Minibinder variants against a polymerase beta nucleotidyltransferase domain

The binder covers a mixed surface on its target, a bacterial polymerase beta nucleotidyltransferase domain-containing protein: a helix with exposed hydrophobic side chains, a cluster of acidic residues, and a loop offering both polar and nonpolar groups. The binder is a helical protein of 81 residues that meets this surface with its first and third helices.

Target sequence: MIDTTQYSKQIVPILKRYSVPKAAFFGSVVDGKYVPGKSDIDILVQPADGMSLMDFIGLKQDIEDAIGTEVDLVSYNGMSKYIKDSILSNEQVFYETT

Starting binder sequence: MSKEELEENERILKELLETLLQYIQVAKDLGSKEGKKKGKRQVREAAKFVKENMPPRKKRVYMRFLAKLAKRHLGVKLKLN

The two are predicted to dock like this:
Amino acid sequence: MIDTTQYSKQIVPILKRYSVPKAAFFGSVVDGKYVPGKSDIDILVQPADGMSLMDFIGLKQDIEDAIGTEVDLVSYNGMSKYIKDSILSNEQVFYETT
Amino acid sequence: MSKEELEENERILKELLETLLQYIQVAKDLGSKEGKKKGKRQVREAAKFVKENMPPRKKRVYMRFLAKLAKRHLGVKLKLN
Repeated sequence: MIDTTQYSKQIVPILKRYSVPKAAFFGSVVDGKYVPGKSDIDILVQPADGMSLMDFIGLKQDIEDAIGTEVDLVSYNGMSKYIKDSILSNEQVFYETT
Repeated sequence: MSKEELEENERILKELLETLLQYIQVAKDLGSKEGKKKGKRQVREAAKFVKENMPPRKKRVYMRFLAKLAKRHLGVKLKLN
């Protein structure tokens, strides 16, 4: 079982800097199939209104730099409808502004 | 390049990337060989678009991002030049 708390602790300040209102882990990190060094960490984000493609790529890079491993960053707005229900049924929200 | 042309090119690239990421998700989560094949074609198309239509600083950033996706998920090594 992977401890996601240290990752979320490092990621949340970055999300605030980019004005991201919501983020969740999903995929192997949540369902217990995560293999360190082989699996990526899958993260859903809600993009800030007007977030550019450069901002999205920068956010991914900043998260990777902070936690020392590669992530797959997926937008809540860009999820494939083919797998959307599977992803959302197993998400672990770790940040959400109110 | 005008600001309006750059914005249109970034809109087009965003759509190409969204399609690419969908094929990668299907290939990764469902083990789809067809998704992987479409992903390989899509990442090459996105890379060609970036090389032809983006200013140098953005080209470098976008090509690095695409190259990582191609290698990690698709087994493709993109030519950065």

Every structure and every effect on binding described here is computed, not measured. Each trial mutates the incumbent, the best binder so far, and is judged against it.

1. Q: Binder Gln22, in helix 1, rests against target Ser80. What does Q22S do? A: The variant is level by the score, and the starting design remains the incumbent. Ser22 hydrogen-bonds to target Ser80, apparently trading one modest contact for another of similar worth.

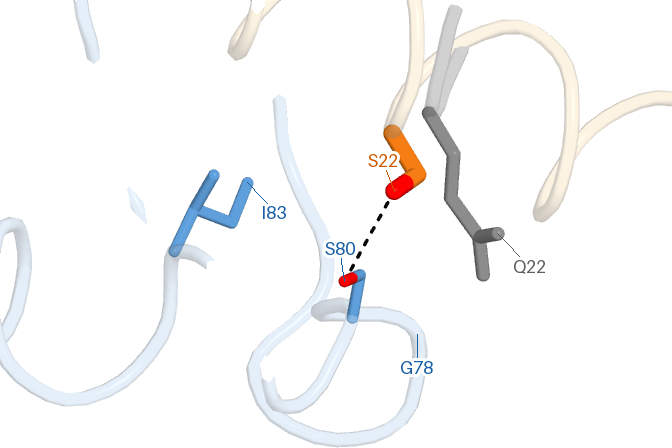
Q22S is shown with target Gly78, Ser80 and Ile83, the old side chain in gray, the new one in orange and target residues in blue. These views use one predicted model apiece and draw its polar contacts as dashes; the text goes by what most predictions agree on, which may be fewer bonds.

2. Q: Binder Gln25, in helix 1, lies against Ile83 in the target loop. How does Q25R fare? A: It underperforms in silico and is dropped. The model finds no reliable placement for the binder. A longer, charged side chain may fit poorly beside this partly nonpolar loop.

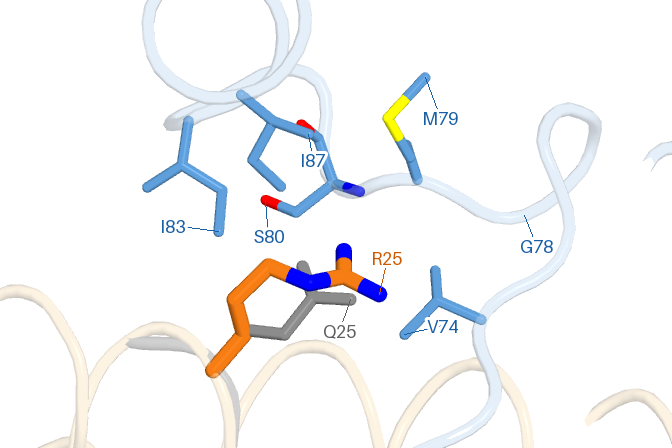
The Q25R variant is overlaid on the incumbent's pose, near target Met79, Ser80 and Ile83.

3. Q: Binder His73, in helix 3, hydrogen-bonds to target Asp72. What follows from H73F? A: The calculation disfavors it, so histidine stays. The variant's docking is uncertain, but phenylalanine has no side-chain donor to offer the carboxylate, a plausible cause.

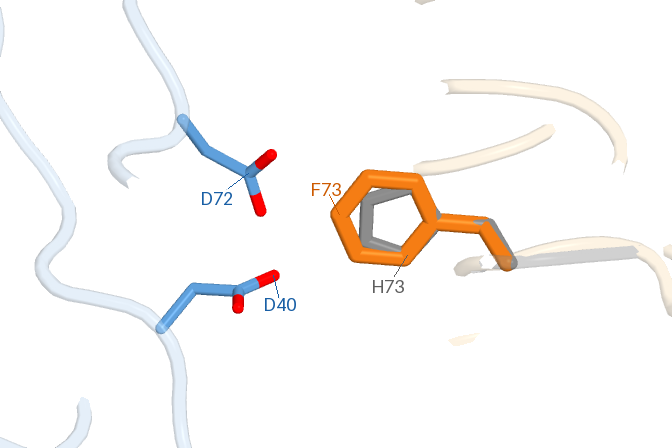
The H73F variant is overlaid on the incumbent's pose, beside target Asp40 and Asp72.

4. Q: Binder Arg72, in helix 3, forms salt bridges with target Asp40, Glu70 and Asp72 and hydrogen-bonds to the backbone of target Val71, while lying near the positive target Lys60. What is the effect of R72Y? A: The variant is less likely to bind, by the model, and is set aside. No dependable complex emerges. Neutral tyrosine probably cannot replace a cation in this acidic cluster.

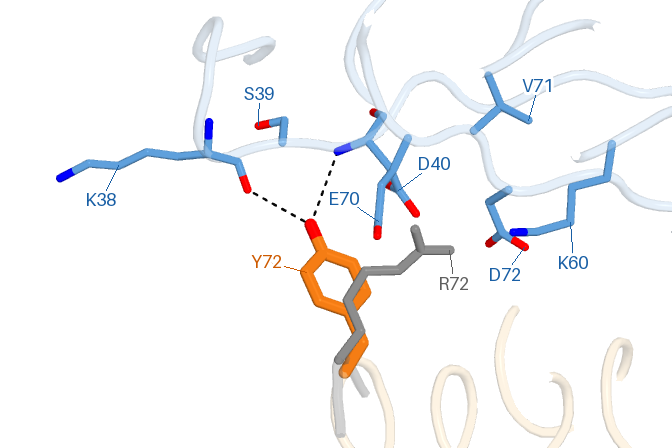
R72Y is shown with target Asp40, Lys60, Glu70 and Asp72.

5. Q: H73Y puts a phenol where binder His73 hydrogen-bonds to target Asp72. How does it compare? A: It is inferior by the score and is not kept. The binding geometry is unresolved. Tyrosine can donate a hydrogen bond yet loses ground as phenylalanine does, suggesting that histidine's size and donor position matter.

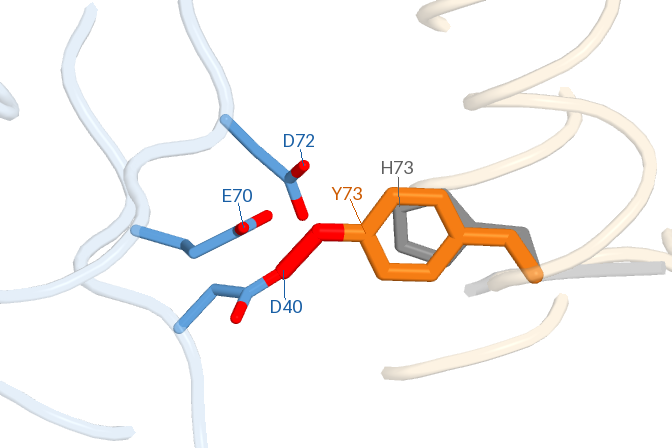
H73Y appears beside target Asp40, Glu70 and Asp72.

6. Q: Binder Leu17, in helix 1, sits against Leu53 of the target helix. Does L17I make a difference? A: It outperforms the starting design in silico and becomes the incumbent. Ile17 still meets target Leu53, so the contacts alone do not explain the gain. Branching closer to the backbone may give a snugger fit.

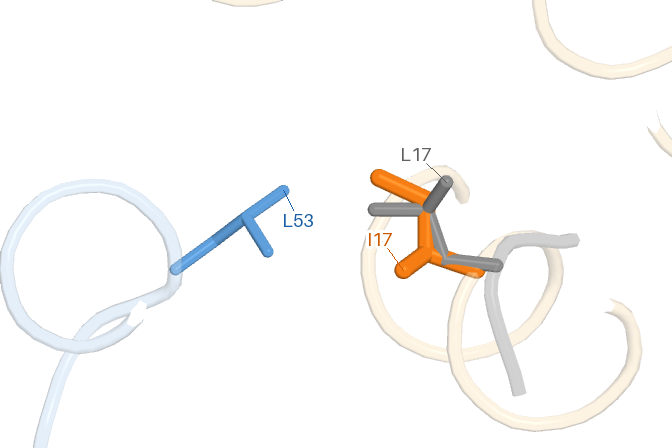
L17I is shown with target Leu53.

7. Q: Binder Leu30, in helix 1, contacts target Ile83, while binder Tyr62, in helix 3, covers target Leu53, Met54 and Ile57. What happens with L30M and Y62M together? A: The pair is strongly disfavored by the calculation, and neither mutation is retained. The model cannot settle on a bound arrangement. Flexible methionines may replace well-shaped packing groups poorly, though the blame cannot be divided.

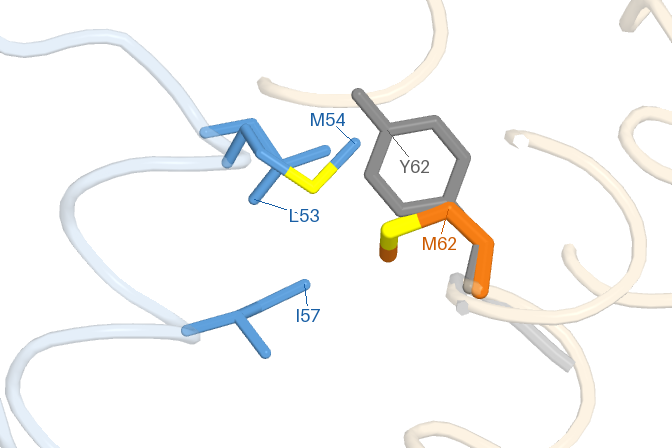
Y62M is shown with target Leu53, Met54 and Ile57, the variant overlaid on the incumbent's pose.

8. Q: Binder Glu18, in helix 1, has no consistent target contact, and binder Phe65, in helix 3, leans on target Ile57 and Lys60. How do E18T and F65Y fare together? A: The variant is superior by the score, and both mutations join L17I in the incumbent. Thr18 grazes target Gly78, Tyr65 keeps the ring's partners, and binder Lys14 gains a hydrogen bond to the backbone of target Met51. Removing a negative charge or adding a hydroxyl near lysine could help, but neither is tested alone.

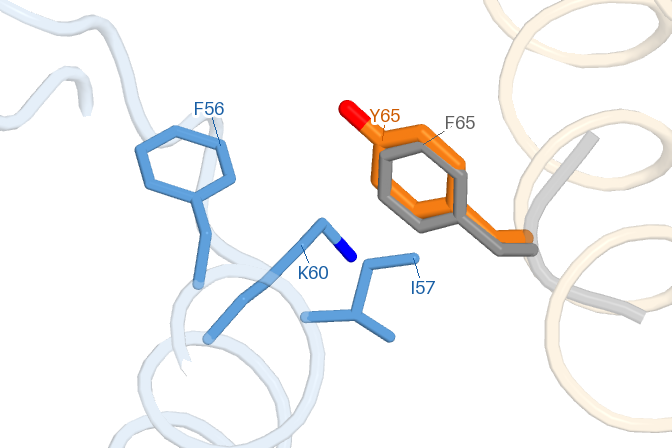
F65Y appears with target Phe56, Ile57 and Lys60.

9. Q: Binder Lys14, in helix 1, now hydrogen-bonds to the backbone of target Met51. What does the charge reversal K14E do? A: The calculation has no real preference, so the incumbent stands. Glu14 lacks the bond and only brushes target Leu53, which suggests that the bond contributes little.

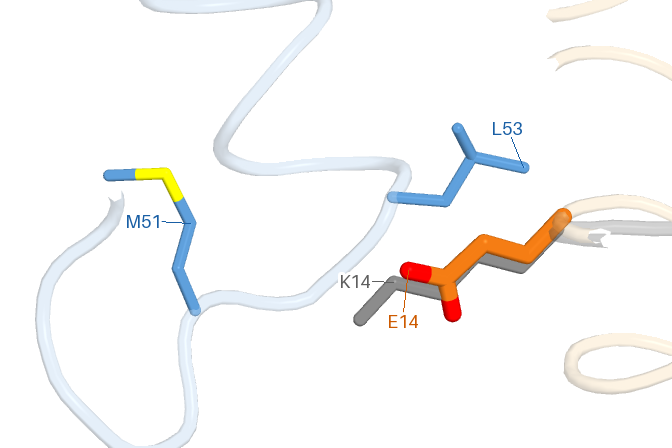
K14E is shown near target Met51 and Leu53.

10. Q: Binder Lys68, in helix 3, forms a salt bridge with target Glu64 and sits near the like charge of target Lys60. What comes of K68F? A: By the model, the variant is far less likely to bind, and lysine stays. Phe68 lies against target Lys60 and Glu70. Losing the salt bridge probably outweighs both this packing and any relief of repulsion.

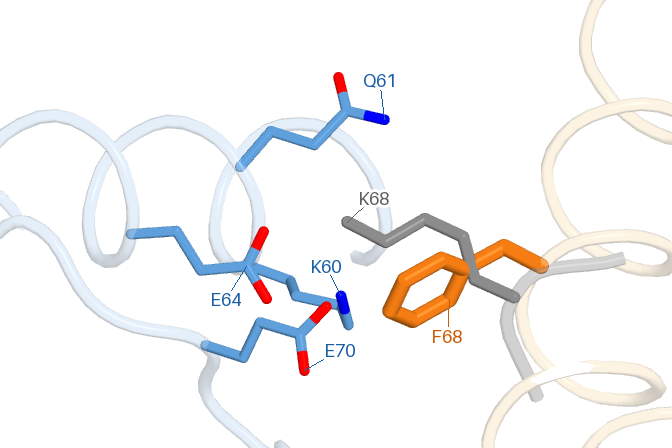
K68F is shown among target Lys60, Gln61, Glu64 and Glu70.

11. Q: Binder Val61, in helix 3, rests on target Met54. How does V61M compare? A: It underperforms by a wide margin in silico and is dropped. Met61 still touches target Met54, but binder Lys14 loses its bond to target Met51, and binder Gln22 loses contact with target Met79. Since the Lys14 bond seems dispensable, the likelier cause is a longer side chain shifting the whole binder.

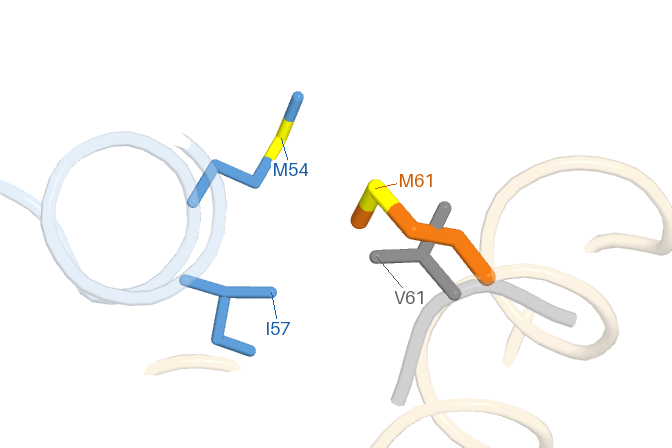
V61M appears with target Met54 and Ile57.

12. Q: Binder Asp29, in helix 1, makes only glancing contact with target Ile83 and Ile87. What is the effect of D29F? A: It is far superior by the score and enters the incumbent. Phe29 nestles against target Phe26, Asp42 and Ile83. Binder Gln25 also gains a hydrogen bond to the backbone of target Gly78 and contact with target Met79 and Ser80. The ring likely covers unused hydrophobic surface and seats helix 1 against the loop, while removing a negative charge near target Asp42 may also help.

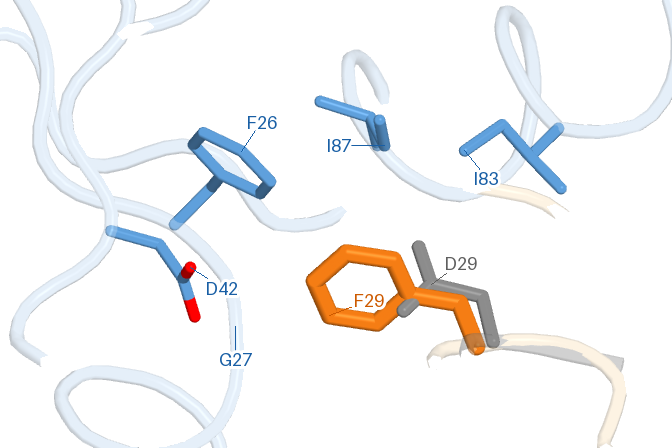
D29F is shown with target Phe26, Asp42, Ile83 and Ile87.

13. Q: Binder Tyr62 spans target Leu53, Met54 and Ile57, and binder His73 hydrogen-bonds to target Asp72. What do Y62N and H73F do together? A: The calculation heavily disfavors them, and both are discarded. No trustworthy pose results. H73F alone is unfavorable in trial 3, and small, polar asparagine probably adds a loss of hydrophobic packing, though its share is not isolated.

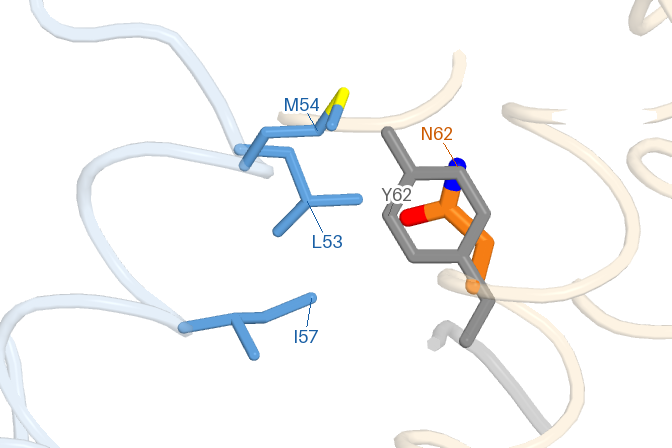
Y62N appears beside target Leu53, Met54 and Ile57.

14. Q: In binder helix 3, Arg64 just reaches target Gln61, and Tyr65 lies on target Ile57 and Lys60. How does R64Y with Y65T fare? A: The variant is much inferior by the score and is not kept. Tyr64 only skims target Gln61, Thr65 retains target Ile57 but not Lys60, and binder Gln25 stops packing against target Ser80. A ring at 64 apparently cannot stand in for one at 65, although either mutation could contribute.

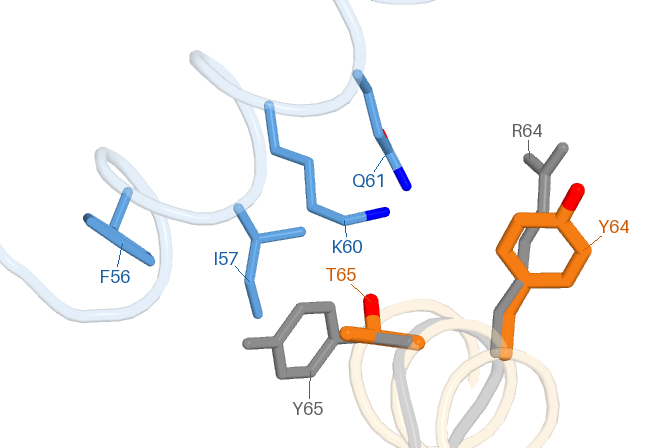
Y65T and R64Y are shown with target Phe56, Ile57, Lys60 and Gln61.

15. Q: Binder Lys28, in helix 1, forms salt bridges with target Asp42 and Asp72, while binder Tyr65 contacts target Ile57 and Lys60. What follows from K28Y with Y65W? A: In silico the pair greatly underperforms, leaving the incumbent in place. Tyr28 scarcely reaches target Asp42, Trp65 meets target Leu53 and Ile57, and binder Gln25 loses its packing with target Ser80. The missing salt bridges are a plausible cause, but the bulkier ring at 65 may also be responsible.

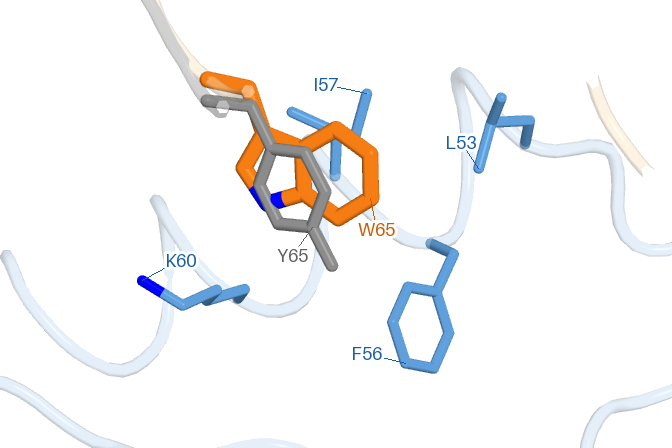
Y65W appears with target Leu53, Phe56, Ile57 and Lys60.

16. Q: In the present incumbent, binder Lys14 only lightly touches target Met51 and Leu53. What does K14Y do? A: The variant is about as likely to bind, by the model, and the incumbent stays. Tyr14 merely grazes target Leu53. Together with K14E, this suggests a tolerant position at the rim of the interface.

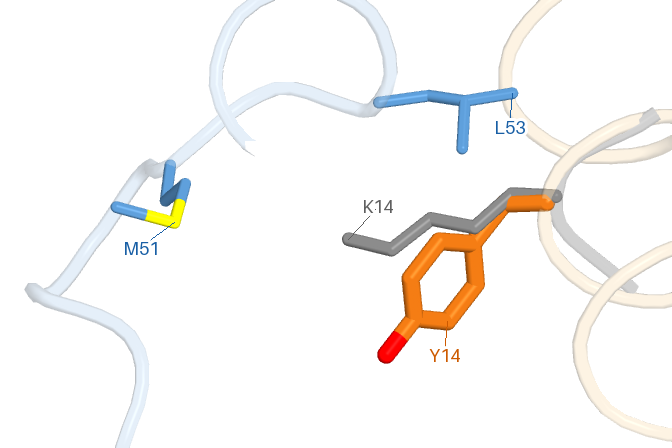
K14Y is shown near target Met51 and Leu53.

The best design overall comes from trial 12. It carries L17I, E18T, D29F and F65Y, and is far superior to the starting design by the score.

Final binder sequence: MSKEELEENERILKELITTLLQYIQVAKFLGSKEGKKKGKRQVREAAKFVKENMPPRKKRVYMRYLAKLAKRHLGVKLKLN

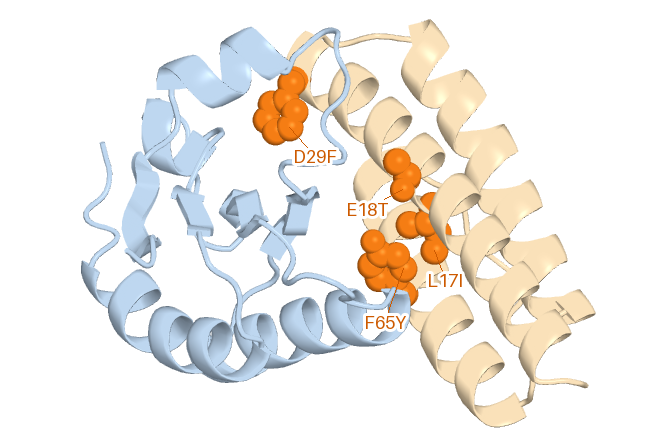
The whole final complex shows the target in pale blue and the binder in pale orange, with side chains that differ from the start as orange spheres.

The predictions favor a binder that combines well-fitted hydrophobic packing with positive charge facing the target's acids. On binder helix 1, they favor phenylalanine at 29 against target Phe26 and Ile83, the largest gain, along with isoleucine at 17 against target Leu53 and glutamine at 25 along the loop. On binder helix 3, they favor compact valine at 61 against target Met54. Tyrosines at 62 and 65 appear to suit the target helix, and leucine at 30 the loop, though that evidence comes only from paired mutations.

For the polar surface, the calculation favors binder Arg72 at target Asp40 and Glu70, binder His73 at target Asp72, and binder Lys68 at target Glu64. Binder Lys28, bridging target Asp42 and Asp72, probably belongs with them. Binder positions 14 and 22 tolerate the substitutions tried. The predictions argue against aromatic replacements at binder 68, 72 and 73, a longer side chain at 61, and arginine at 25.